# Fitting a helical minibinder to a SiaC family protein

The surface this minibinder covers is a helix with a neighbouring strand and loop, where hydrophobic side chains lie among charged ones. It belongs to a SiaC family regulatory phosphoprotein from Marinoscillum sp. All structures and binding changes here are computed, and none is confirmed by measurement.

Target sequence: MTTFTTSAPVTPTSAPAEKLILRYVADADMIAAKGRSTGLEVLPAYSQLIEKASKHFEHSNKLNCYFHFSVINASTTKLLFNLFSMLTKETRKGNQVTIYWVVEQDDEDLIDVGLDFKNALNLDFRITIK

Starting binder: MKEERRKKIKRRIARAMKSEDEEVIEALAYAVIKSMRDMIEIDPEFIKGLKELIEKAFEVSPEVAEKFKEGKGLGEMLPPELKELKEELLKEL

In silico complex, binder last:
């Protein structure tokens, strides 16, 4: 049994909030997420994204997912785990899923989060340091 | 807070030295350097471990080594307090 423990960082920086960008592009077999994911208002967007990702495989056998966060919280980590777990099930059906976890070289907390996901999930999970 | 950071650094070095995954090794090298940069005064006991970790990163990834020669990647992350370590690593390349 793999125990997954997450601790989403909350940056002490109080600069104006960077927007969260969540995109699903069916024709490109792509999900992209970028920016700050900390507000309660983002939860419905993640639920919608998970639904779209699950239906994507009715029309395609491939999905590439790009994540480049500046800040995430525990709620976001939980939602991402749900998404990645569903995508793991898709790979068992023979669908090709690749996760690109893009982190800044000085963001040790998001590096840790990526390493935890990579260790806990049976996915093609790639960590890129920028 | 100081003690928690030290435990985390040790755990990361140990994990990286056990790993065969170049992405894991590289990511842990960045995390260790960042954590050491955040120390008020860098603890010398971690310098040997960091050196071994970076040497392993060079071994598993020629790209990491090339970036280091150019003063990029891990090379730009090393703080000035570790200038001697950086020079030692460059001599190995």
């Amino acid at each position: 049994m793999t125990t997954f423990t997450t601790s989403a960082p909350v940056t002490p920086t109080s600069a104006p909030a960077e927007k969260l960008i969540l995109r699903y592009v069916a024709d490109a077999d792509m999900i992209a997420a970028k920016g700050r994911s900390t507000g309660l208002e983002v939860l419905p967007a993640y639920s919608q994204l998970i639904e779209k990702a699950s239906k994507h495989f009715e029309h395609s056998n491939k999905l590439n997912c790009y994540f480049h966060f500046s800040v995430i919280n525990a709620s976001t980590t939980k939602l991402l785990f749900n998404l990645f777990s569903m995508l793991t099930k898709e790979t068992r059906k023979g669908n090709q899923v690749t996760i690109y976890w893009v982190v800044e070289q000085d963001d040790e907390d998001l590096i840790d989060v990526g390493l935890d996901f990579k260790n806990a999930l049976n996915l093609d999970f790639r960590i890129t340091i920028k | 807070m100081k003690e928690e950071r030290r435990k985390k650094i040790k755990r990361r070095i140990a994990r990286a030295m056990k790993s065969e995954d170049e992405e894991v090794i590289e990511a842990l090298a960045y995390a260790v350097i960042k954590s050491m940069r955040d120390m008020i005064e860098i603890d010398p006991e971690f310098i040997k471990g960091l050196k071994e970790l970076i040497e392993k990163a060079f071994e598993v990834s020629p790209e990491v080594a090339e970036k280091f020669k150019e003063g990029k990647g891990l090379g730009e992350m090393l703080p000035p307090e570790l200038k001697e370590l950086k020079e030692e690593l460059l001599k190995e390349l």

The binder has 93 residues, so any residue numbered above 100 is the target's. Each variant is built on and compared with the template, the best design so far.

## Helix 2 and its neighbours

Q: Val24, in the binder's helix 2, packs against the target's Leu115 and Lys118. What does V24T do?

A: It is predicted to boost binding and joins the template. Thr24 keeps only the Leu115 contact. A similarly shaped but more polar side chain may suit this charged border.

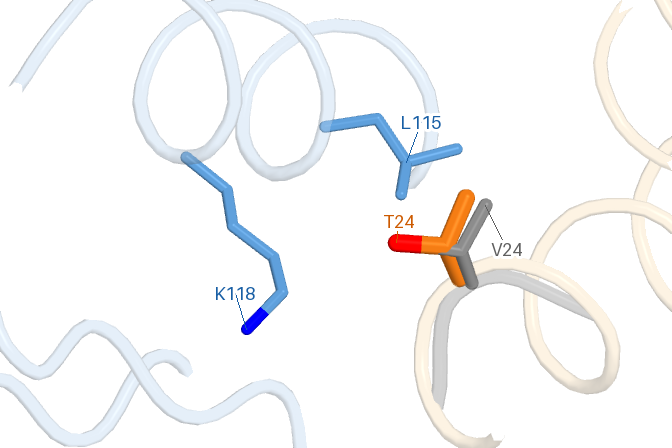
V24T beside Leu115 and Lys118, with the old side chain gray, the new one orange and target residues blue. These views use one predicted model apiece and draw its polar contacts as dashes; the text follows the consensus of the predictions, so the two can differ.

Q: Glu26 and Val32, also in helix 2, have no lasting target contact. What about E26L with V32T?

A: This variant is expected to be a much stronger binder and becomes the template. Neither new residue engages the target, and Arg15 loses its bonds to Asp116 and the Leu115 backbone, so contacts do not explain the gain.

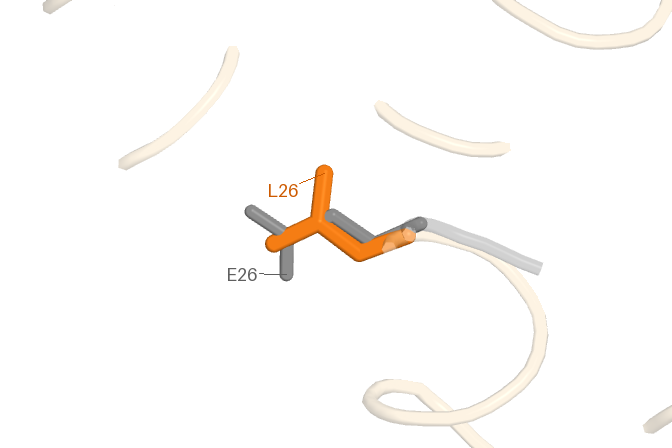
E26L, with no target residue close enough to draw.

Q: Ala31 grazes Glu108, Ile111 and Asp112, while loop residue Glu76 hydrogen-bonds to Gln105. How do A31V and E76I fare?

A: They are predicted to diminish binding sharply. Val31 packs against Glu108 and Ile111, but Ile76 cannot form the hydrogen bond. Crowding or the lost bond could be responsible.

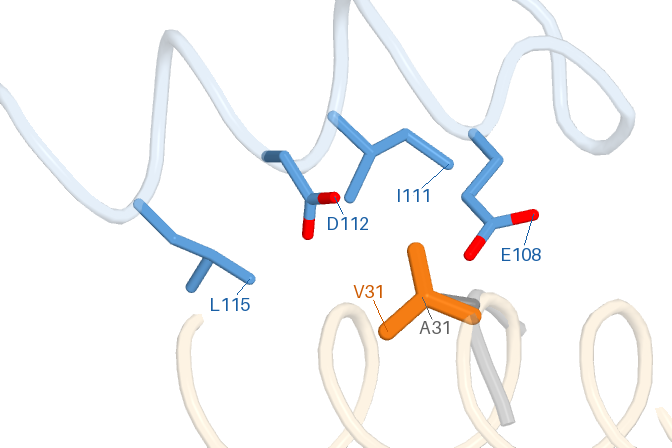
A31V near Glu108, Ile111, Asp112 and Leu115.

Q: What if those same positions take A31E and E76D?

A: The pair is predicted to be strongly deleterious, and no reliable complex emerges. Glu31 would bring negative charge near Glu108 and Asp112, though the shorter Asp76 may also contribute.

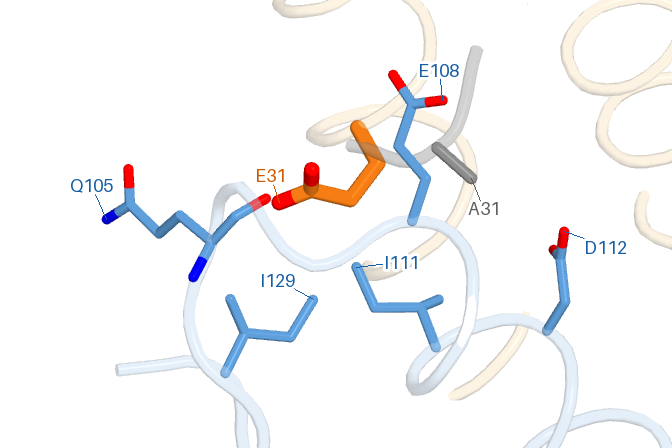
A31E with Glu108, Ile111 and Asp112 nearby.

Q: How does A31G alone, removing that lightly touching methyl group, compare?

A: A much weaker binder is expected. Gly31 still skims Glu108 and Ile111, and Lys8 gains a salt bridge to Asp112. Alanine probably fills a small space and steadies the helix better than glycine.

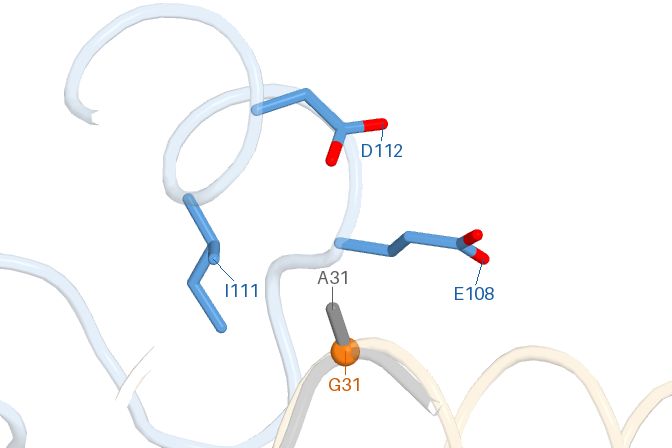
A31G opposite Glu108, Ile111 and Asp112.

## The flanking helix and loops

Q: Lys8 in helix 1 brushes Glu108 and Asp112, and loop residue Met77 rests against Gln105 and Asp106. What follows from K8N and M77T?

A: Binding is predicted to diminish greatly. Asn8 leaves the target, Thr77 only grazes Gln105, and Glu76 loses its hydrogen bond. Both replacements may be too short, and Lys8's charge is gone.

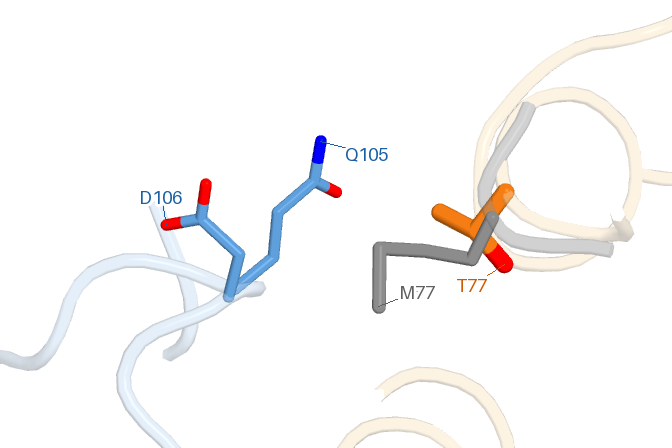
M77T beside Gln105 and Asp106.

Q: Asp21, in the loop before helix 2, forms a salt bridge with Lys118. What is the effect of D21E?

A: It is predicted to be highly deleterious. The salt bridge survives, but Thr24 loses contact with Leu115. The longer side chain may shift the start of the helix.

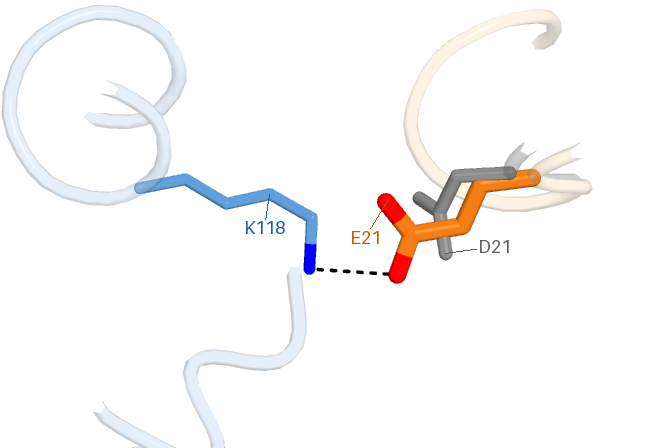
D21E facing Lys118.

Q: Glu23 pairs with Lys118, packs against Arg126 and hydrogen-bonds to the Ile127 backbone. Further along helix 2, Tyr30 lies against Gln105 and Ile129. What do E23K and Y30W do?

A: The variant is expected to be a far weaker binder, with no dependable placement on the target. Lys118 and Arg126 may repel Lys23, or tryptophan may fit poorly.

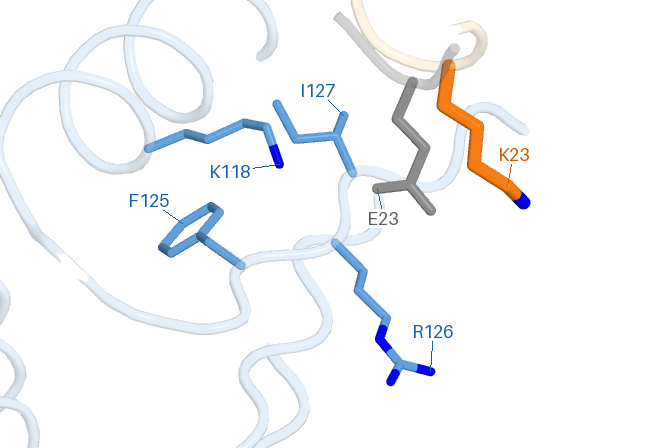
E23K near Lys118, Phe125, Arg126 and Ile127.

## Around Leu115

Q: Leu28 in helix 2 packs against Leu115, while Glu66 in helix 4 has no regular target contact. How about L28G with E66K?

A: Together they are predicted to be beneficial, and both enter the template. Gly28 hardly reaches Leu115, Lys66 stays off the target, and Glu76 loses its Gln105 bond. However, Arg5 gains a salt bridge to Glu108, and Lys8 to Asp112. Less bulk might let helix 1 settle, or the more positive charge might suit this acidic patch.

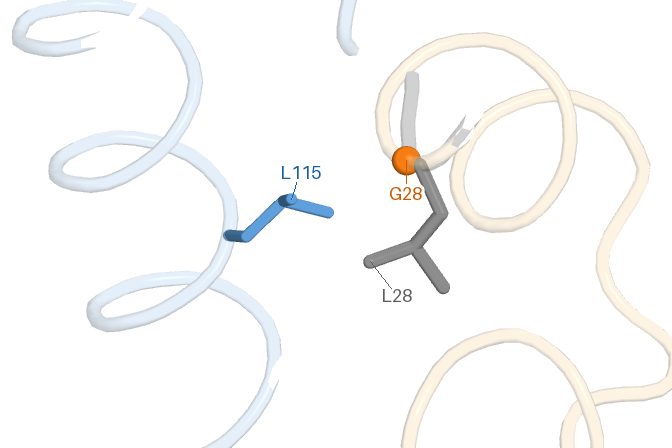
L28G next to Leu115.

Q: Arg15 in helix 1 now pairs with Asp116 and touches Asn119, and Ala27 in helix 2 sits against Leu115. What happens with R15Y and A27L?

A: They are predicted to diminish binding severely, leaving the complex uncertain. Tyrosine cannot form the salt bridge, and leucine may be too large for the space.

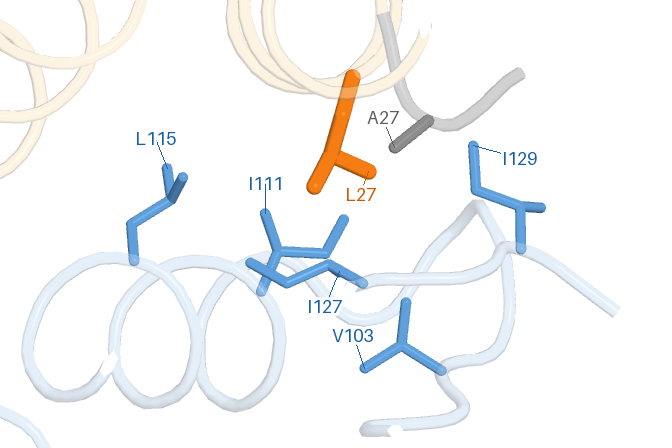
A27L among Val103, Ile111, Leu115, Ile127 and Ile129.

Q: Thr24 touches Leu115, whereas loop residue Ile42 has no stable target contact. What comes of T24V and I42E?

A: A weaker binder is expected. Val24 regains the Lys118 contact, and Glu42 stays clear of the target. This agrees with the earlier preference for threonine, although I42E may share the cost.

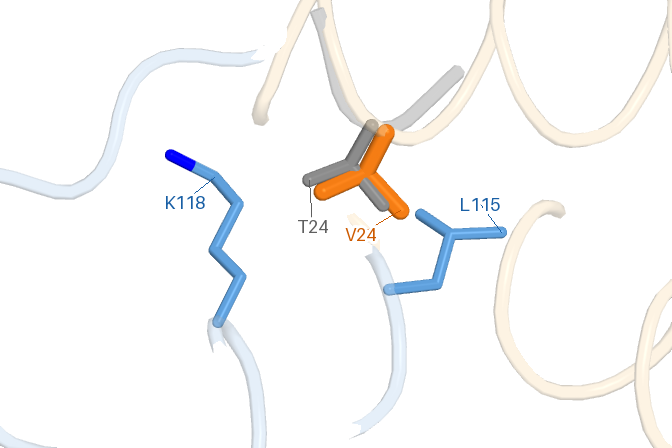
T24V alongside Leu115 and Lys118.

## The middle of helix 2

Q: Ala31 now packs against Ile111, and Ser35, a turn away, hydrogen-bonds to Glu108. How do A31R and S35L perform?

A: They are predicted to be very deleterious, and no convincing complex forms. Arginine may not fit despite the acids nearby, and leucine lacks serine's hydrogen-bonding hydroxyl.

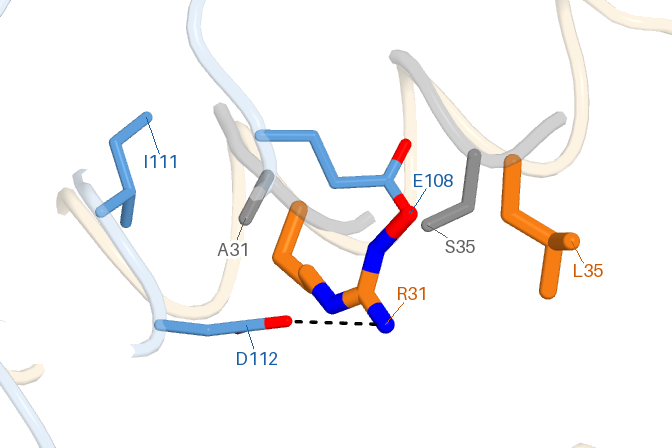
A31R and S35L near Glu108, Ile111 and Asp112.

Q: Asp21 pairs with Lys118, and Lys34 in helix 2 lies along Asp106 and Glu108. What about D21A with K34N?

A: This variant is expected to be a much weaker binder. Asn34 touches Asp106 and hydrogen-bonds to the Gln105 backbone, but neither Ala21 nor Glu23 pairs with Lys118. Losing that anchor is a plausible cause, though not an isolated one.

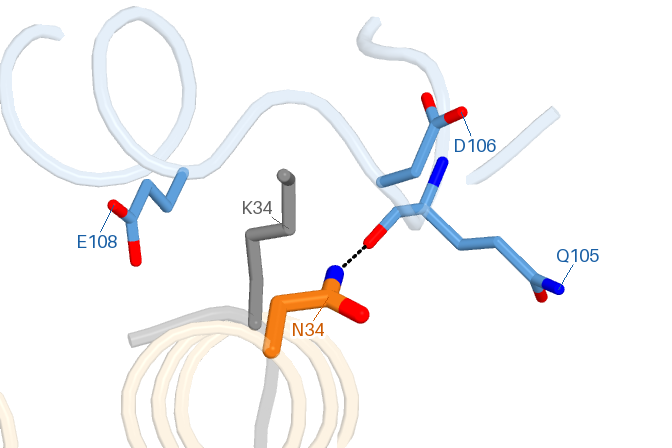
K34N beside Gln105, Asp106 and Glu108.

Q: With Ala31 resting on Ile111, what does A31E do by itself?

A: It is predicted to diminish binding greatly, again without a reliable complex. Glutamate needs no help from E76D to do this, probably because it is both too large and repelled by neighbouring acids.

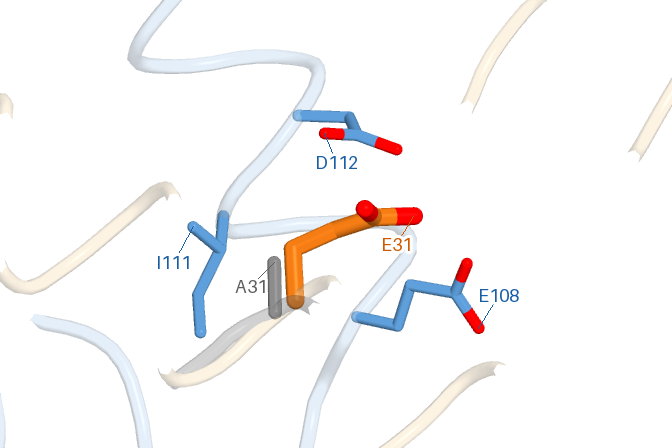
A31E laid onto the template's pose, near Glu108, Ile111 and Asp112.

Q: Tyr30 covers Gln105 and Ile129. How does Y30S fare?

A: It is predicted to be deleterious. Ser30 hydrogen-bonds to the Gln105 backbone but gives up Ile129, and salt bridges rearrange elsewhere. The new bond apparently cannot replace the ring's packing.

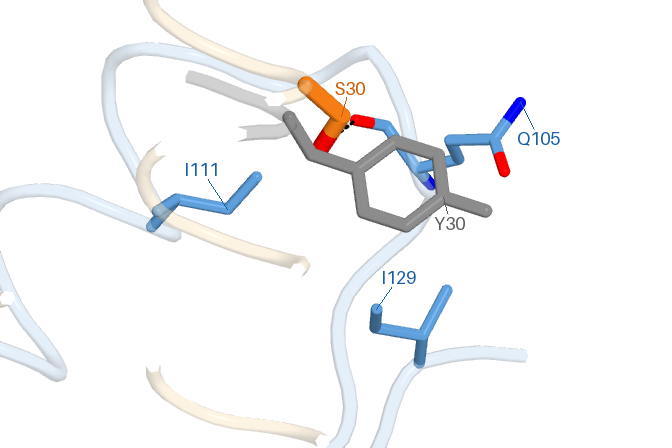
Y30S with Gln105, Ile111 and Ile129.

Q: Thr32 has no persistent target contact. What does the reversion T32V do?

A: A far weaker binder is expected, with its placement uncertain. This suggests V32T contributed to the earlier gain. Target contacts offer no explanation, but threonine may affect how the binder's own helices pack.

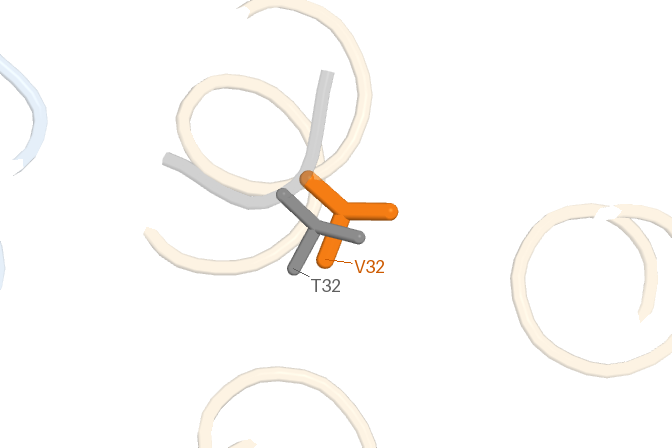
T32V, with no target residue near enough to show.

## Across the helix and strand contacts

Q: Arg12 in helix 1 forms salt bridges with Glu108 and Asp112, and Ala27 meets Leu115. What results from R12A and A27V?

A: Binding is predicted to diminish sharply, and no trustworthy complex appears. Alanine removes the charge pairing, while valine may crowd position 27. Either could be enough.

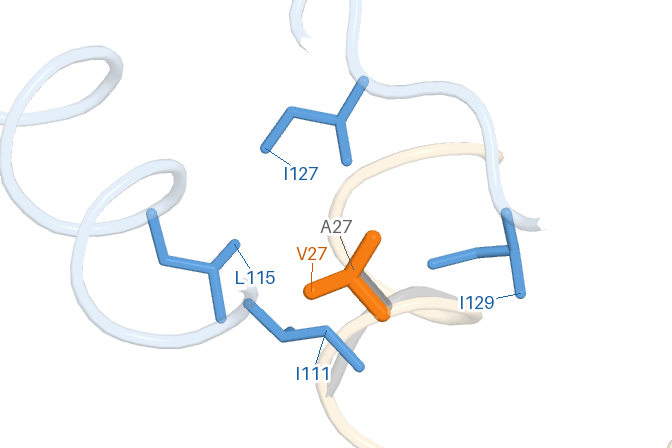
A27V laid onto the template's pose, among Ile111, Leu115, Ile127 and Ile129.

Q: Glu23 engages Lys118, Arg126 and the Ile127 backbone, while Lys34 lies against Asp106 and Glu108. What do E23W and K34L change?

A: The pair is predicted to be neutral, so the template stays. Trp23 packs against Arg126 and Ile127, and Leu34 keeps lysine's partners. Packing may compensate for the lost polar bonds, or the substitutions may offset each other.

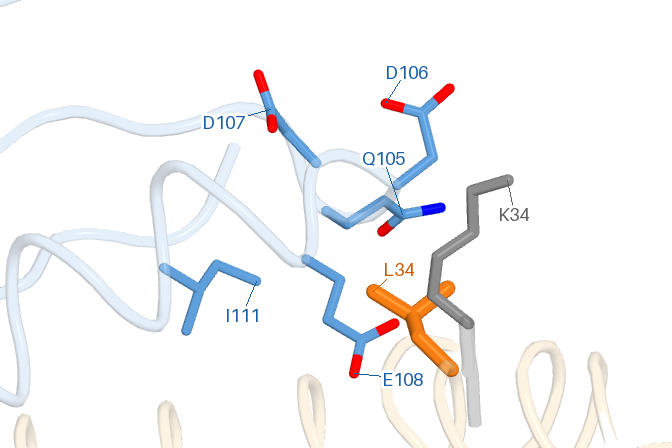
K34L beside Asp106, Glu108 and neighbouring residues.

Q: Tyr30 contacts Gln105 and Ile129, and Ala31 contacts Ile111. How do Y30Q and A31V compare with the template?

A: They are predicted to be strongly deleterious, with no reliable complex. Losing the ring and crowding position 31 are both plausible causes.

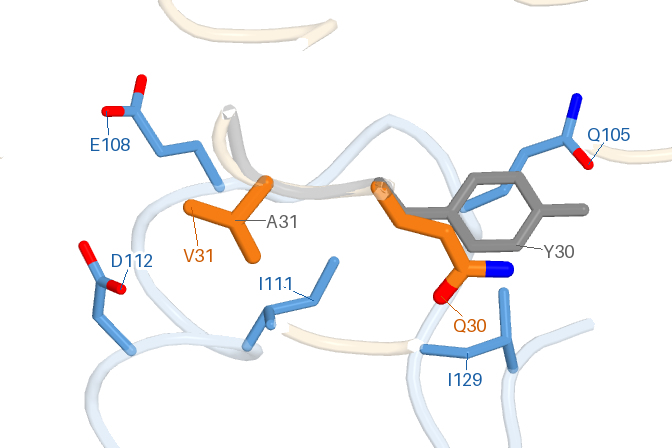
Y30Q and A31V laid onto the template's pose, near Gln105, Glu108, Ile111 and Ile129.

## The whole interface

The best design carries V24T, E26L, L28G, V32T and E66K. It is expected to be a much stronger binder than the starting design, and its interface is modelled with confidence.

Final binder: MKEERRKKIKRRIARAMKSEDEETILAGAYATIKSMRDMIEIDPEFIKGLKELIEKAFEVSPEVAKKFKEGKGLGEMLPPELKELKEELLKEL

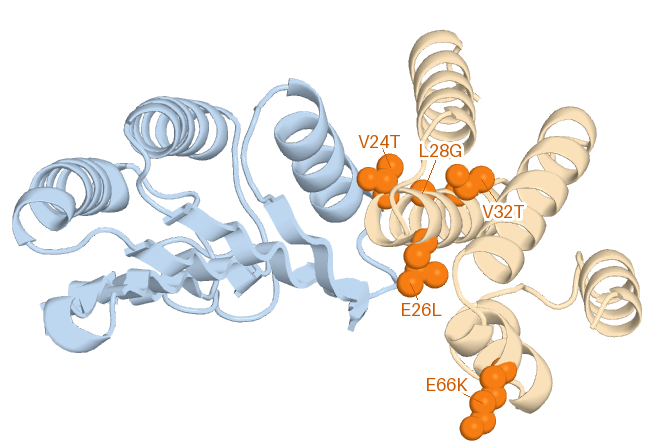
The final complex, with the target pale blue, the binder pale orange and side chains that differ from the start as orange spheres.

The predictions favor small side chains against the target's Ile111 and Leu115: alanine at binder positions 27 and 31, and threonine at 24. Beside them, Tyr30 covers Gln105 and Ile129, and Met77 rests on Gln105 and Asp106. Threonine is also preferred at 32, despite having no lasting target contact.

Around this centre, the favored design matches charges. Arg5, Lys8, Arg12 and Arg15 face the target's Glu108, Asp112 and Asp116, Ser35 hydrogen-bonds to Glu108, and Asp21 and Glu23 meet Lys118. Positions 23 and 34 tolerate tryptophan and leucine when changed together.

The clearest things to avoid are glycine or glutamate at 31, glutamate at 21, serine at 30 and valine at 32. Extra bulk at 27 or 31, lysine at 23 and loss of helix 1's positive charges also look unfavorable, though that evidence comes mostly from paired substitutions.